Editing a helical minibinder against a CBS domain-containing protein

The target is a CBS domain-containing protein from Bacillaceae: MKTIEQVMTPDVTSCKLDDTLIDVAKQMRTHDIGSIPVCQQDQHLVGMITDRDLAVRGYGMDKPGTTKVKEVMTDHLVSAEPSMSVQEASELMAEHQIRRLPIVQNNKLVGIVALGDLALEDQSNLAAGHALEEISEPRELH

The starting design is a minibinder of 64 residues: SFIDRALEELWEDLLMAYYWYRRQARKRRERGEEEGAEAAEAIVRILARAIIIVRRIIEERKRQ

Backbone model:
């Protein structure tokens, strides 16, 4: 069974508690991502900040773009260890409705998993549904 | 483009639903709720087809 360590992205873009909402928004645009891990010293993961946080807890509360990440971020943190299986990770992400799962070892951010990464590892299961479509052509059922 | 972004968003939404229903099917099997598990599994198969089709469209558009 594959583990998160085998599929995760180990070179993770993160931000700091004292970065601004503008800094984070630029990172989200540059990397085309909707969430960024927030770390203290030594890559100690302390939270996540999402585009929803920027919209609702930043702009929606009339906060300027110079506002600090720590004032807006989601501190209800969902993370996993590298040894977690891909199946367990997919269920955790679905339970919490998150699209990116930070991976932590010894309280340090060591990677991240996106839903697309899980889909690539599930290609055989996904392909089974697709294969039924291709062999089910109306006039040539076998 | 707007269409390409919309397709990526749809693909991600389908993935989230796919994993949600996979979890529901597994939990129902563990509880012995076979009819509910089968219903969830049917939805999983439909979502899997949609995910693959949408991904194919996205990739074809990148080649243009």
């Amino acid at each position: 069974m594959k583990t998160i360590e085998q599929v995760m992205t180990p070179d993770v873009t993160s931000c700091k508690l004292d970065d601004t909402l503008i800094d984070v928004a630029k990172q989200m645009r540059t990397h085309d991502i909707g969430s960024i891990p927030v770390c203290q010293q030594d890559q100690h993961l302390v939270g996540m900040i999402t585009d929803r946080d920027l919209a609702v807890r930043g702009y929606g509360m009339d906060k300027p773009g110079t506002t600090k990440v720590k004032e807006v971020m989601t501190d209800h943190l969902v993370s996993a260890e590298p040894s977690m299986s891909v199946q367990e990770a997919s269920e955790l992400m679905a339970e919490h409705q998150i699209r990116r799962l930070p991976i932590v070892q010894n309280n340090k951010l060591v990677g991240i998993v996106a839903l697309g990464d899980l889909a690539l590892e599930d290609q055989s299961n996904l392909a089974a549904g697709h294969a039924l479509e291709e062999i089910s052509e109306p006039r040539e059922l076998h | 483009s707007f269409i390409d972004r919309a397709l990526e968003e749809l693909w991600e939404d389908l993935l989230m639903a796919y994993y949600w229903y996979r979890r529901q099917a597994r939990k129902r099997r563990e509880r012995g709720e076979e009819e509910g598990a089968e219903a969830a599994e049917a939805i999983v198969r439909i979502l899997a087809r949609a995910i693959i089709i949408v991904r194919r469209i996205i990739e074809e558009r990148k080649r243009q």

The site is mostly helical. On the target, A94, L115, A119 and L126 offer nonpolar surface, bordered by acidic E91, E95 and D122 and by a loop carrying R99. The binder's first helix lies across most of this surface, while its second meets the target from L126 to E134. All structures and binding outcomes here are predictions, and none has been tested by experiment. Each mutant is made from the template, meaning the best design so far, and is compared with it.

R49W is expected to leave binding as it is. On the binder's second helix, arginine lies against target G129 and forms a salt bridge with E133. Tryptophan gives up the charge pairing and rests on H130 and E133, so the bridge appears dispensable. The template keeps R49.

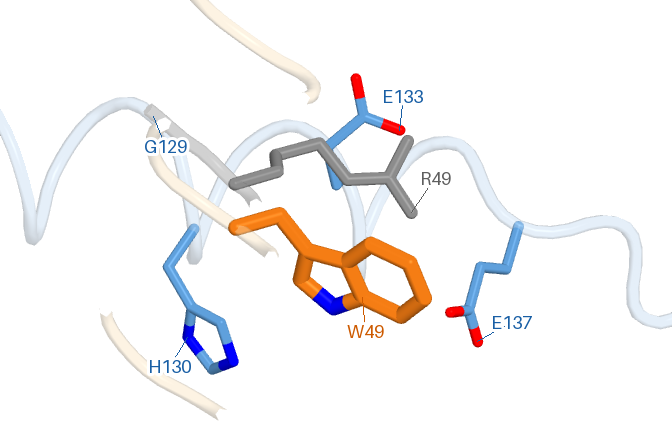
R49W near target G129, H130 and E133, with the old side chain in gray, the new one in orange and target residues in blue. In every panel, a dashed line is a polar contact in that particular model; the text follows the consensus of the predictions, so the two can differ.

R26H leaves the predicted hold on the target unchanged. This first-helix arginine pairs with target E91, whereas the shorter, mostly neutral histidine finds no lasting partner. Binder R45 meanwhile picks up target L132, which may offset the loss. The edit is not kept.

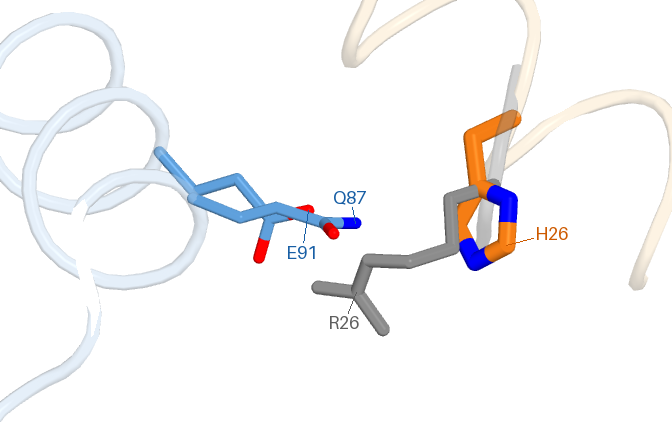
R26H near target Q87 and E91.

Relative to the template, W11Y probably binds about the same. Tryptophan on the first helix covers target G116, while the smaller tyrosine only grazes A119. The G116 contact seems to contribute little, and W11 stays.

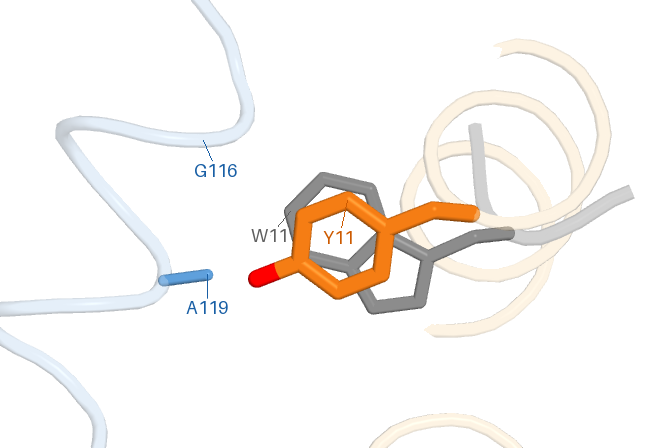
W11Y near target G116 and A119.

The I52F mutant is modelled as an equivalent binder. Isoleucine on the second helix sits against target L126, A127 and H130. Phenylalanine retains only A127, so its extra bulk finds no new surface.

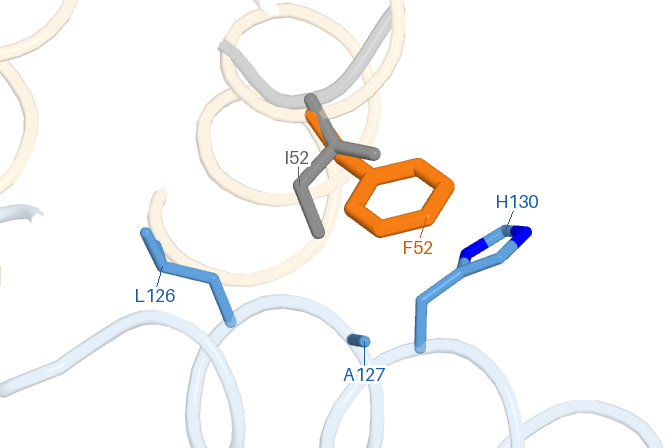
I52F near target L126, A127 and H130.

With I52E, affinity probably stays level with the template. Glutamate merely brushes target L126 and A127. A charge would normally be costly in a buried position, which suggests that this one is partly exposed.

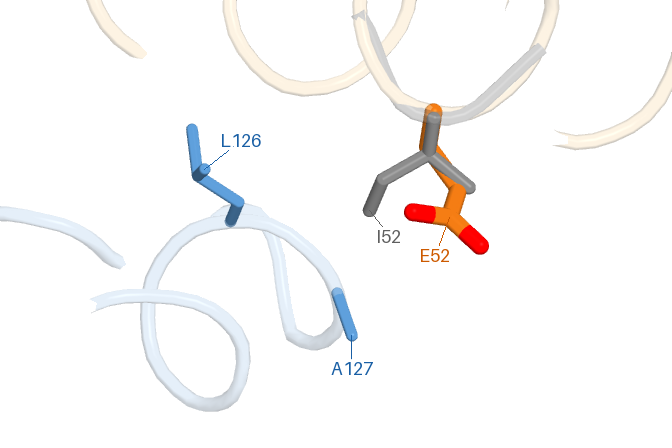
I52E near target L126 and A127, with the old binder superimposed on the new pose.

I52T is expected to make no real difference to binding. Threonine is branched like isoleucine, but smaller and polar, and it keeps only target H130. Position 52 thus tolerates aromatic, acidic and small polar side chains, though none displaces isoleucine from the template.

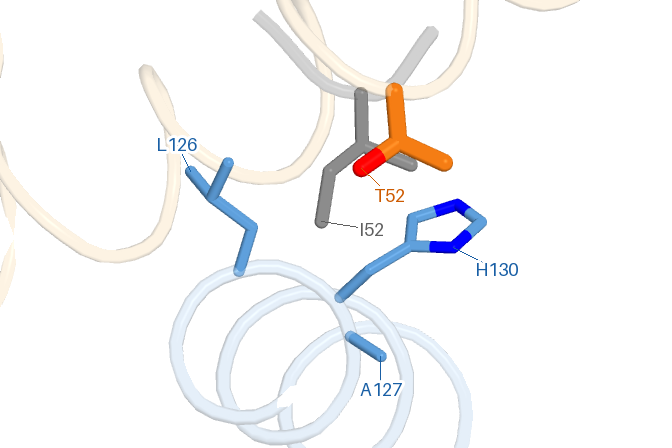
I52T near target L126, A127 and H130.

Y19M loosens the predicted hold on the target. The first-helix tyrosine nestles against target S90, L115 and L118, and hydrogen-bonds to D122 and to the backbone of L118 and A119. The mutant cannot be placed reliably, so its contacts are unknown. Methionine has neither the rigid ring nor the hydroxyl, and either loss could matter. Y19 stays.

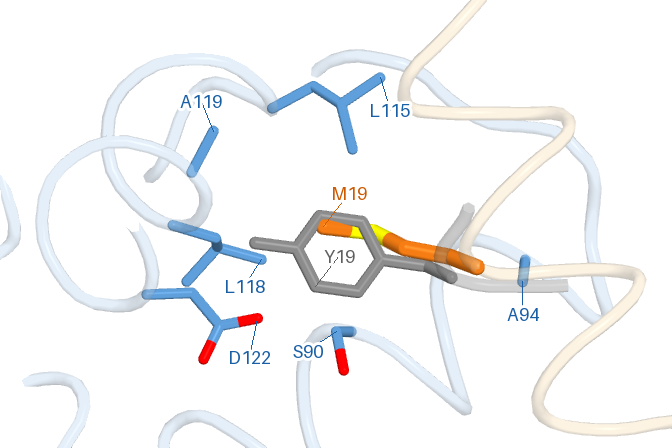
Y19M near target S90, L115, L118, A119 and D122.

Relative to the template, R22K probably binds equally well. Lysine preserves the salt bridge from the first helix to target D122, and binder Y18 adds a hydrogen bond to the same aspartate. Either long, positive side chain seems to serve, and arginine is retained.

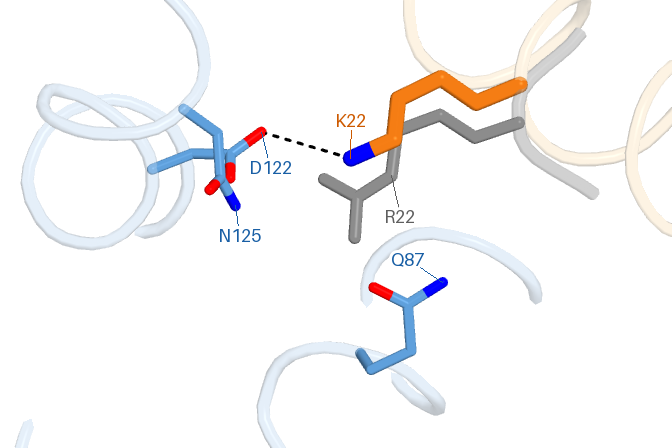
R22K near target Q87, D122 and N125.

The M16L mutant is predicted to be a stronger binder than the template. Methionine reaches from the first helix to target Q97, I98, R99 and L115. Leucine keeps just L115, against which binder E12 now also settles. The reduced contact does not itself explain the gain, though leucine has less flexibility to lose on binding and may fit more neatly. This mutant becomes the template.

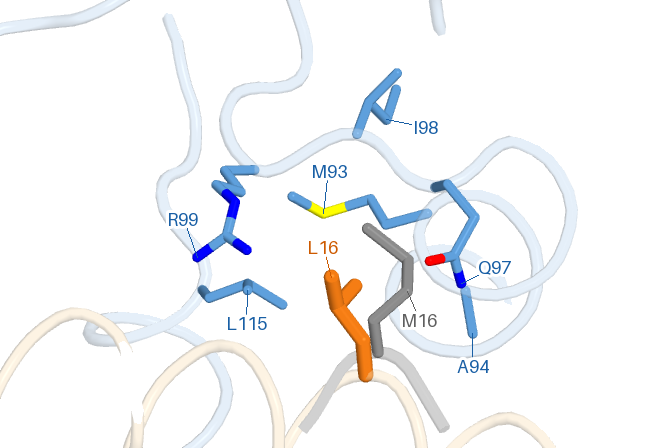
M16L near target Q97, I98, R99 and L115.

With R49W made on this new template, affinity probably stays level. Arginine rests against target E133, and tryptophan lies on H130 instead. Trading one neighbour for another again brings no evident benefit, so R49 remains.

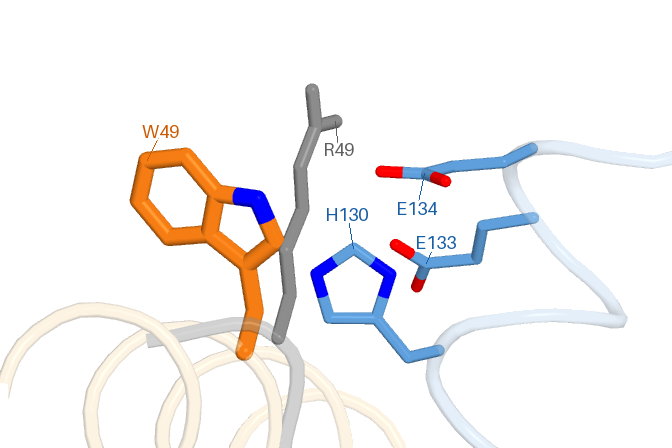
R49W near target H130, E133 and E134.

R22V is expected to weaken binding. Valine is short and uncharged, so the bridge to target D122 disappears, leaving a glancing contact with E91. Binder E12 also loses target L115, and binder A48 loses L126. Since lysine is tolerated here, reach and positive charge are the likely requirements, although valine also suits a helix less well. The edit is dropped.

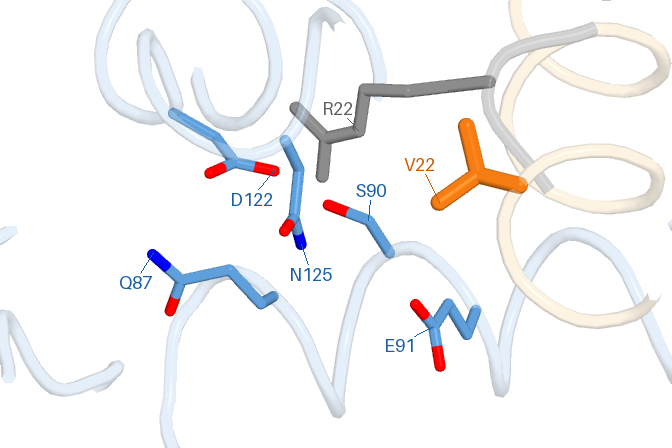
R22V near target E91 and D122.

F2Y leaves the modelled hold as it was. Neither ring makes lasting contact with the target from the start of the first helix, so the added hydroxyl has no evident role. F2 stays.

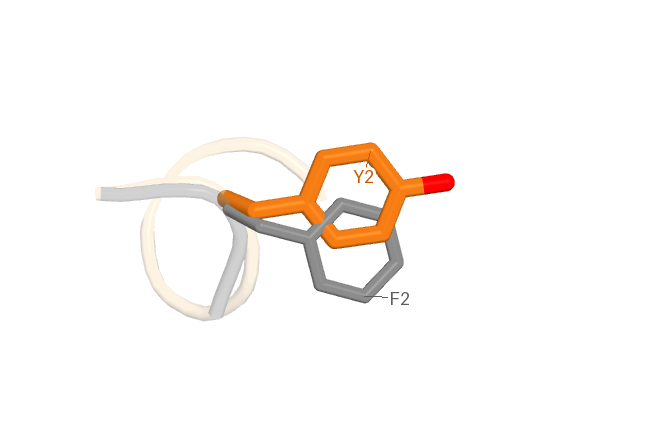
F2Y, with no target residue close enough to be drawn.

Relative to the template, the combination of L15I, L16F and I51W probably binds far worse. In the template, binder L15 sits against target L115 and A119, binder L16 against L115, and second-helix I51 against L126. No dependable arrangement emerges for the mutant. Larger rings and a differently branched side chain may disrupt the nonpolar fit, but no single edit can be blamed. None is kept.

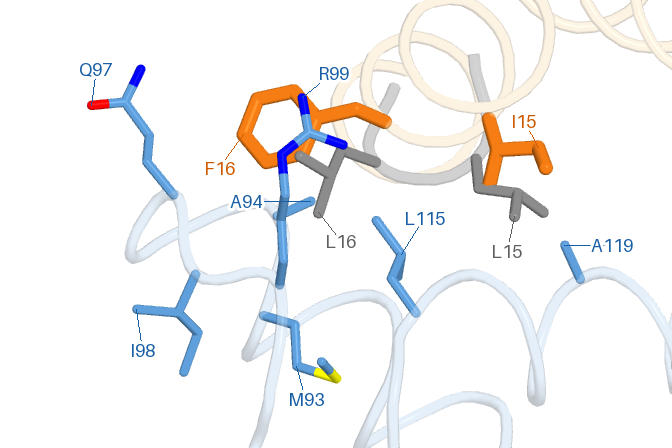
L16F and L15I near target I98, R99, L115 and A119.

The mutant carrying D13N, R45M and A48L is modelled as a weaker binder. At binder position 13, the salt bridge to target R99 becomes a neutral hydrogen bond. On the second helix, M45 loses arginine's contact with target L132, and L48 keeps L126 but not G129. Binder I51 also leaves target L126, and binder I52 leaves H130. Lost charge pairing or crowding by leucine could be responsible, and this mutant cannot separate them. The template is unchanged.

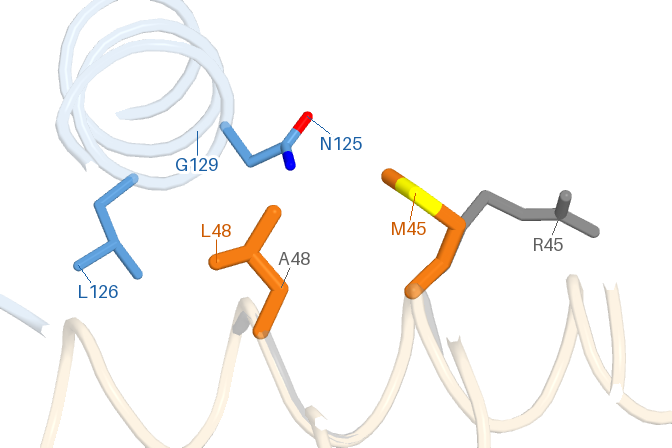
A48L and R45M near target N125, L126 and G129, with the old binder superimposed on the new pose.

With Y18L, affinity probably sinks far below the template's. The first-helix tyrosine lies against target L126, which leucine hardly reaches. The binder shifts: its R22 loses the bridge to target D122, and its A48 and I51 come away from L126. The ring therefore seems to brace both helices against the target, a larger role than its own contact suggests. Y18 stays.

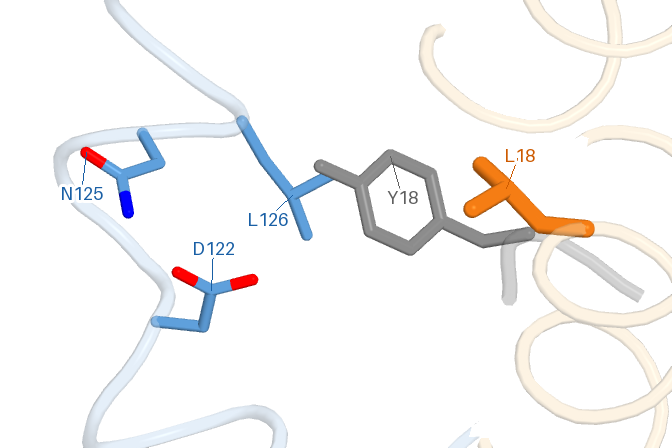
Y18L near target D122, N125 and L126.

Together, R5N, E9L and R23K are expected to improve binding. All lie on the first helix. N5 gives up the salt bridge to target D32, and L9, like the glutamate before it, only skims R99. K23 stays against target E91 without arginine's bridge to E95, and binder W20 loses target A94. These contacts do not explain the improvement, and no edit can be credited alone. All three enter the template.

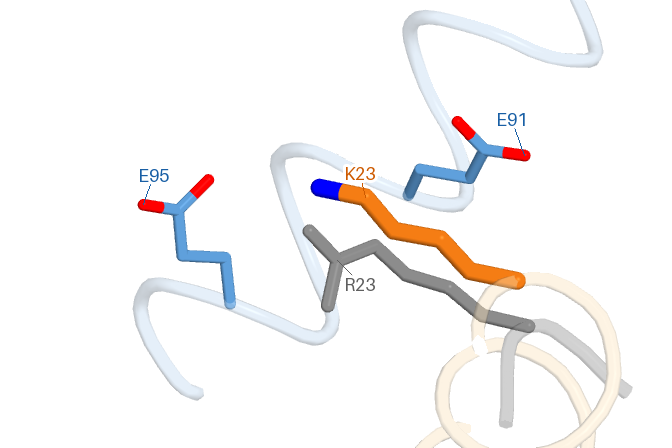
R23K near target E91 and E95.

L15W tightens the predicted hold on the target. Leucine touches target L115 and A119, whereas tryptophan spreads over A119, D122, Q123 and L126 and hydrogen-bonds to Q123. Binder W11 moves from target G116 to L120 and Q123, also hydrogen-bonding to the glutamine. The broad indole, with its NH donor, plausibly suits this partly polar surface well enough to outweigh the loss of binder Y19's bond to the target L118 backbone. The edit is carried forward.

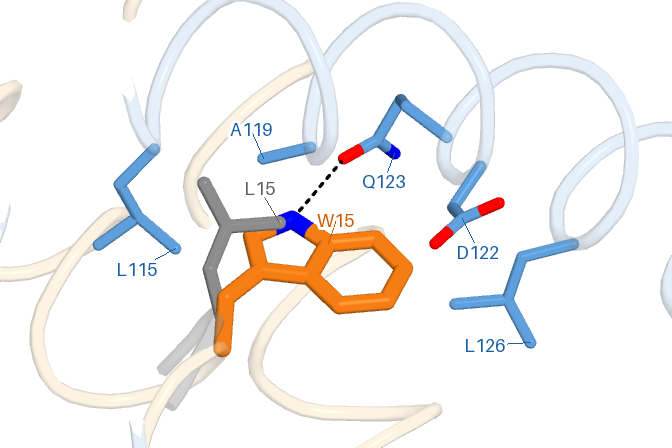
L15W near target L115, A119, D122, Q123 and L126.

Relative to the template, E12R probably binds far worse. The first-helix glutamate pairs with target R99 and leans on L115, while arginine makes only faint contact with L115 and G116. Reversing the charge removes the bridge and likely adds repulsion from R99. E12 stays.

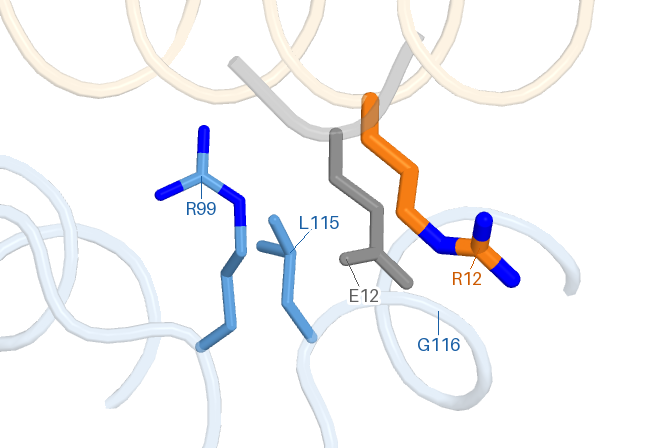
E12R near target R99, L115 and G116.

The best design overall carries R5N, E9L, L15W, M16L and R23K, and is predicted to bind far better than the start, with a confidently modelled interface: SFIDNALELLWEDLWLAYYWYRKQARKRRERGEEEGAEAAEAIVRILARAIIIVRRIIEERKRQ

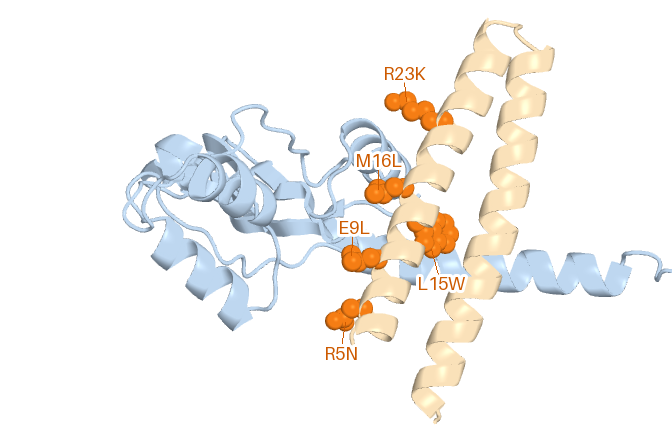
The whole final complex, with the target in pale blue, the binder in pale orange and side chains that differ from the start as orange spheres.

The predictions favor a binder anchored by the middle of its first helix. They favor tyrosine at 18 against target L126, and tyrosine at 19 against S90 and L115 with a hydrogen bond to D122. Tryptophan is preferred at 15, where it shares target Q123 with binder W11, and leucine at 16, against A94 and L115.

Around this core, the predictions favor complementary charge. Binder E12 and D13 meet target R99, with the clearer evidence for E12. Position 22 calls for arginine or lysine facing the target's acidic residues, and in the final model binder R22 and R26 pair with target E91, and binder K23 with E95. Binder positions 2, 26, 49 and 52 appear forgiving. The changes to avoid are replacing either tyrosine with a nonaromatic side chain, putting a positive charge at 12 and shortening 22 to a nonpolar residue. Reshaping several nonpolar contacts at once, as at 15, 16 and 51, also looks risky.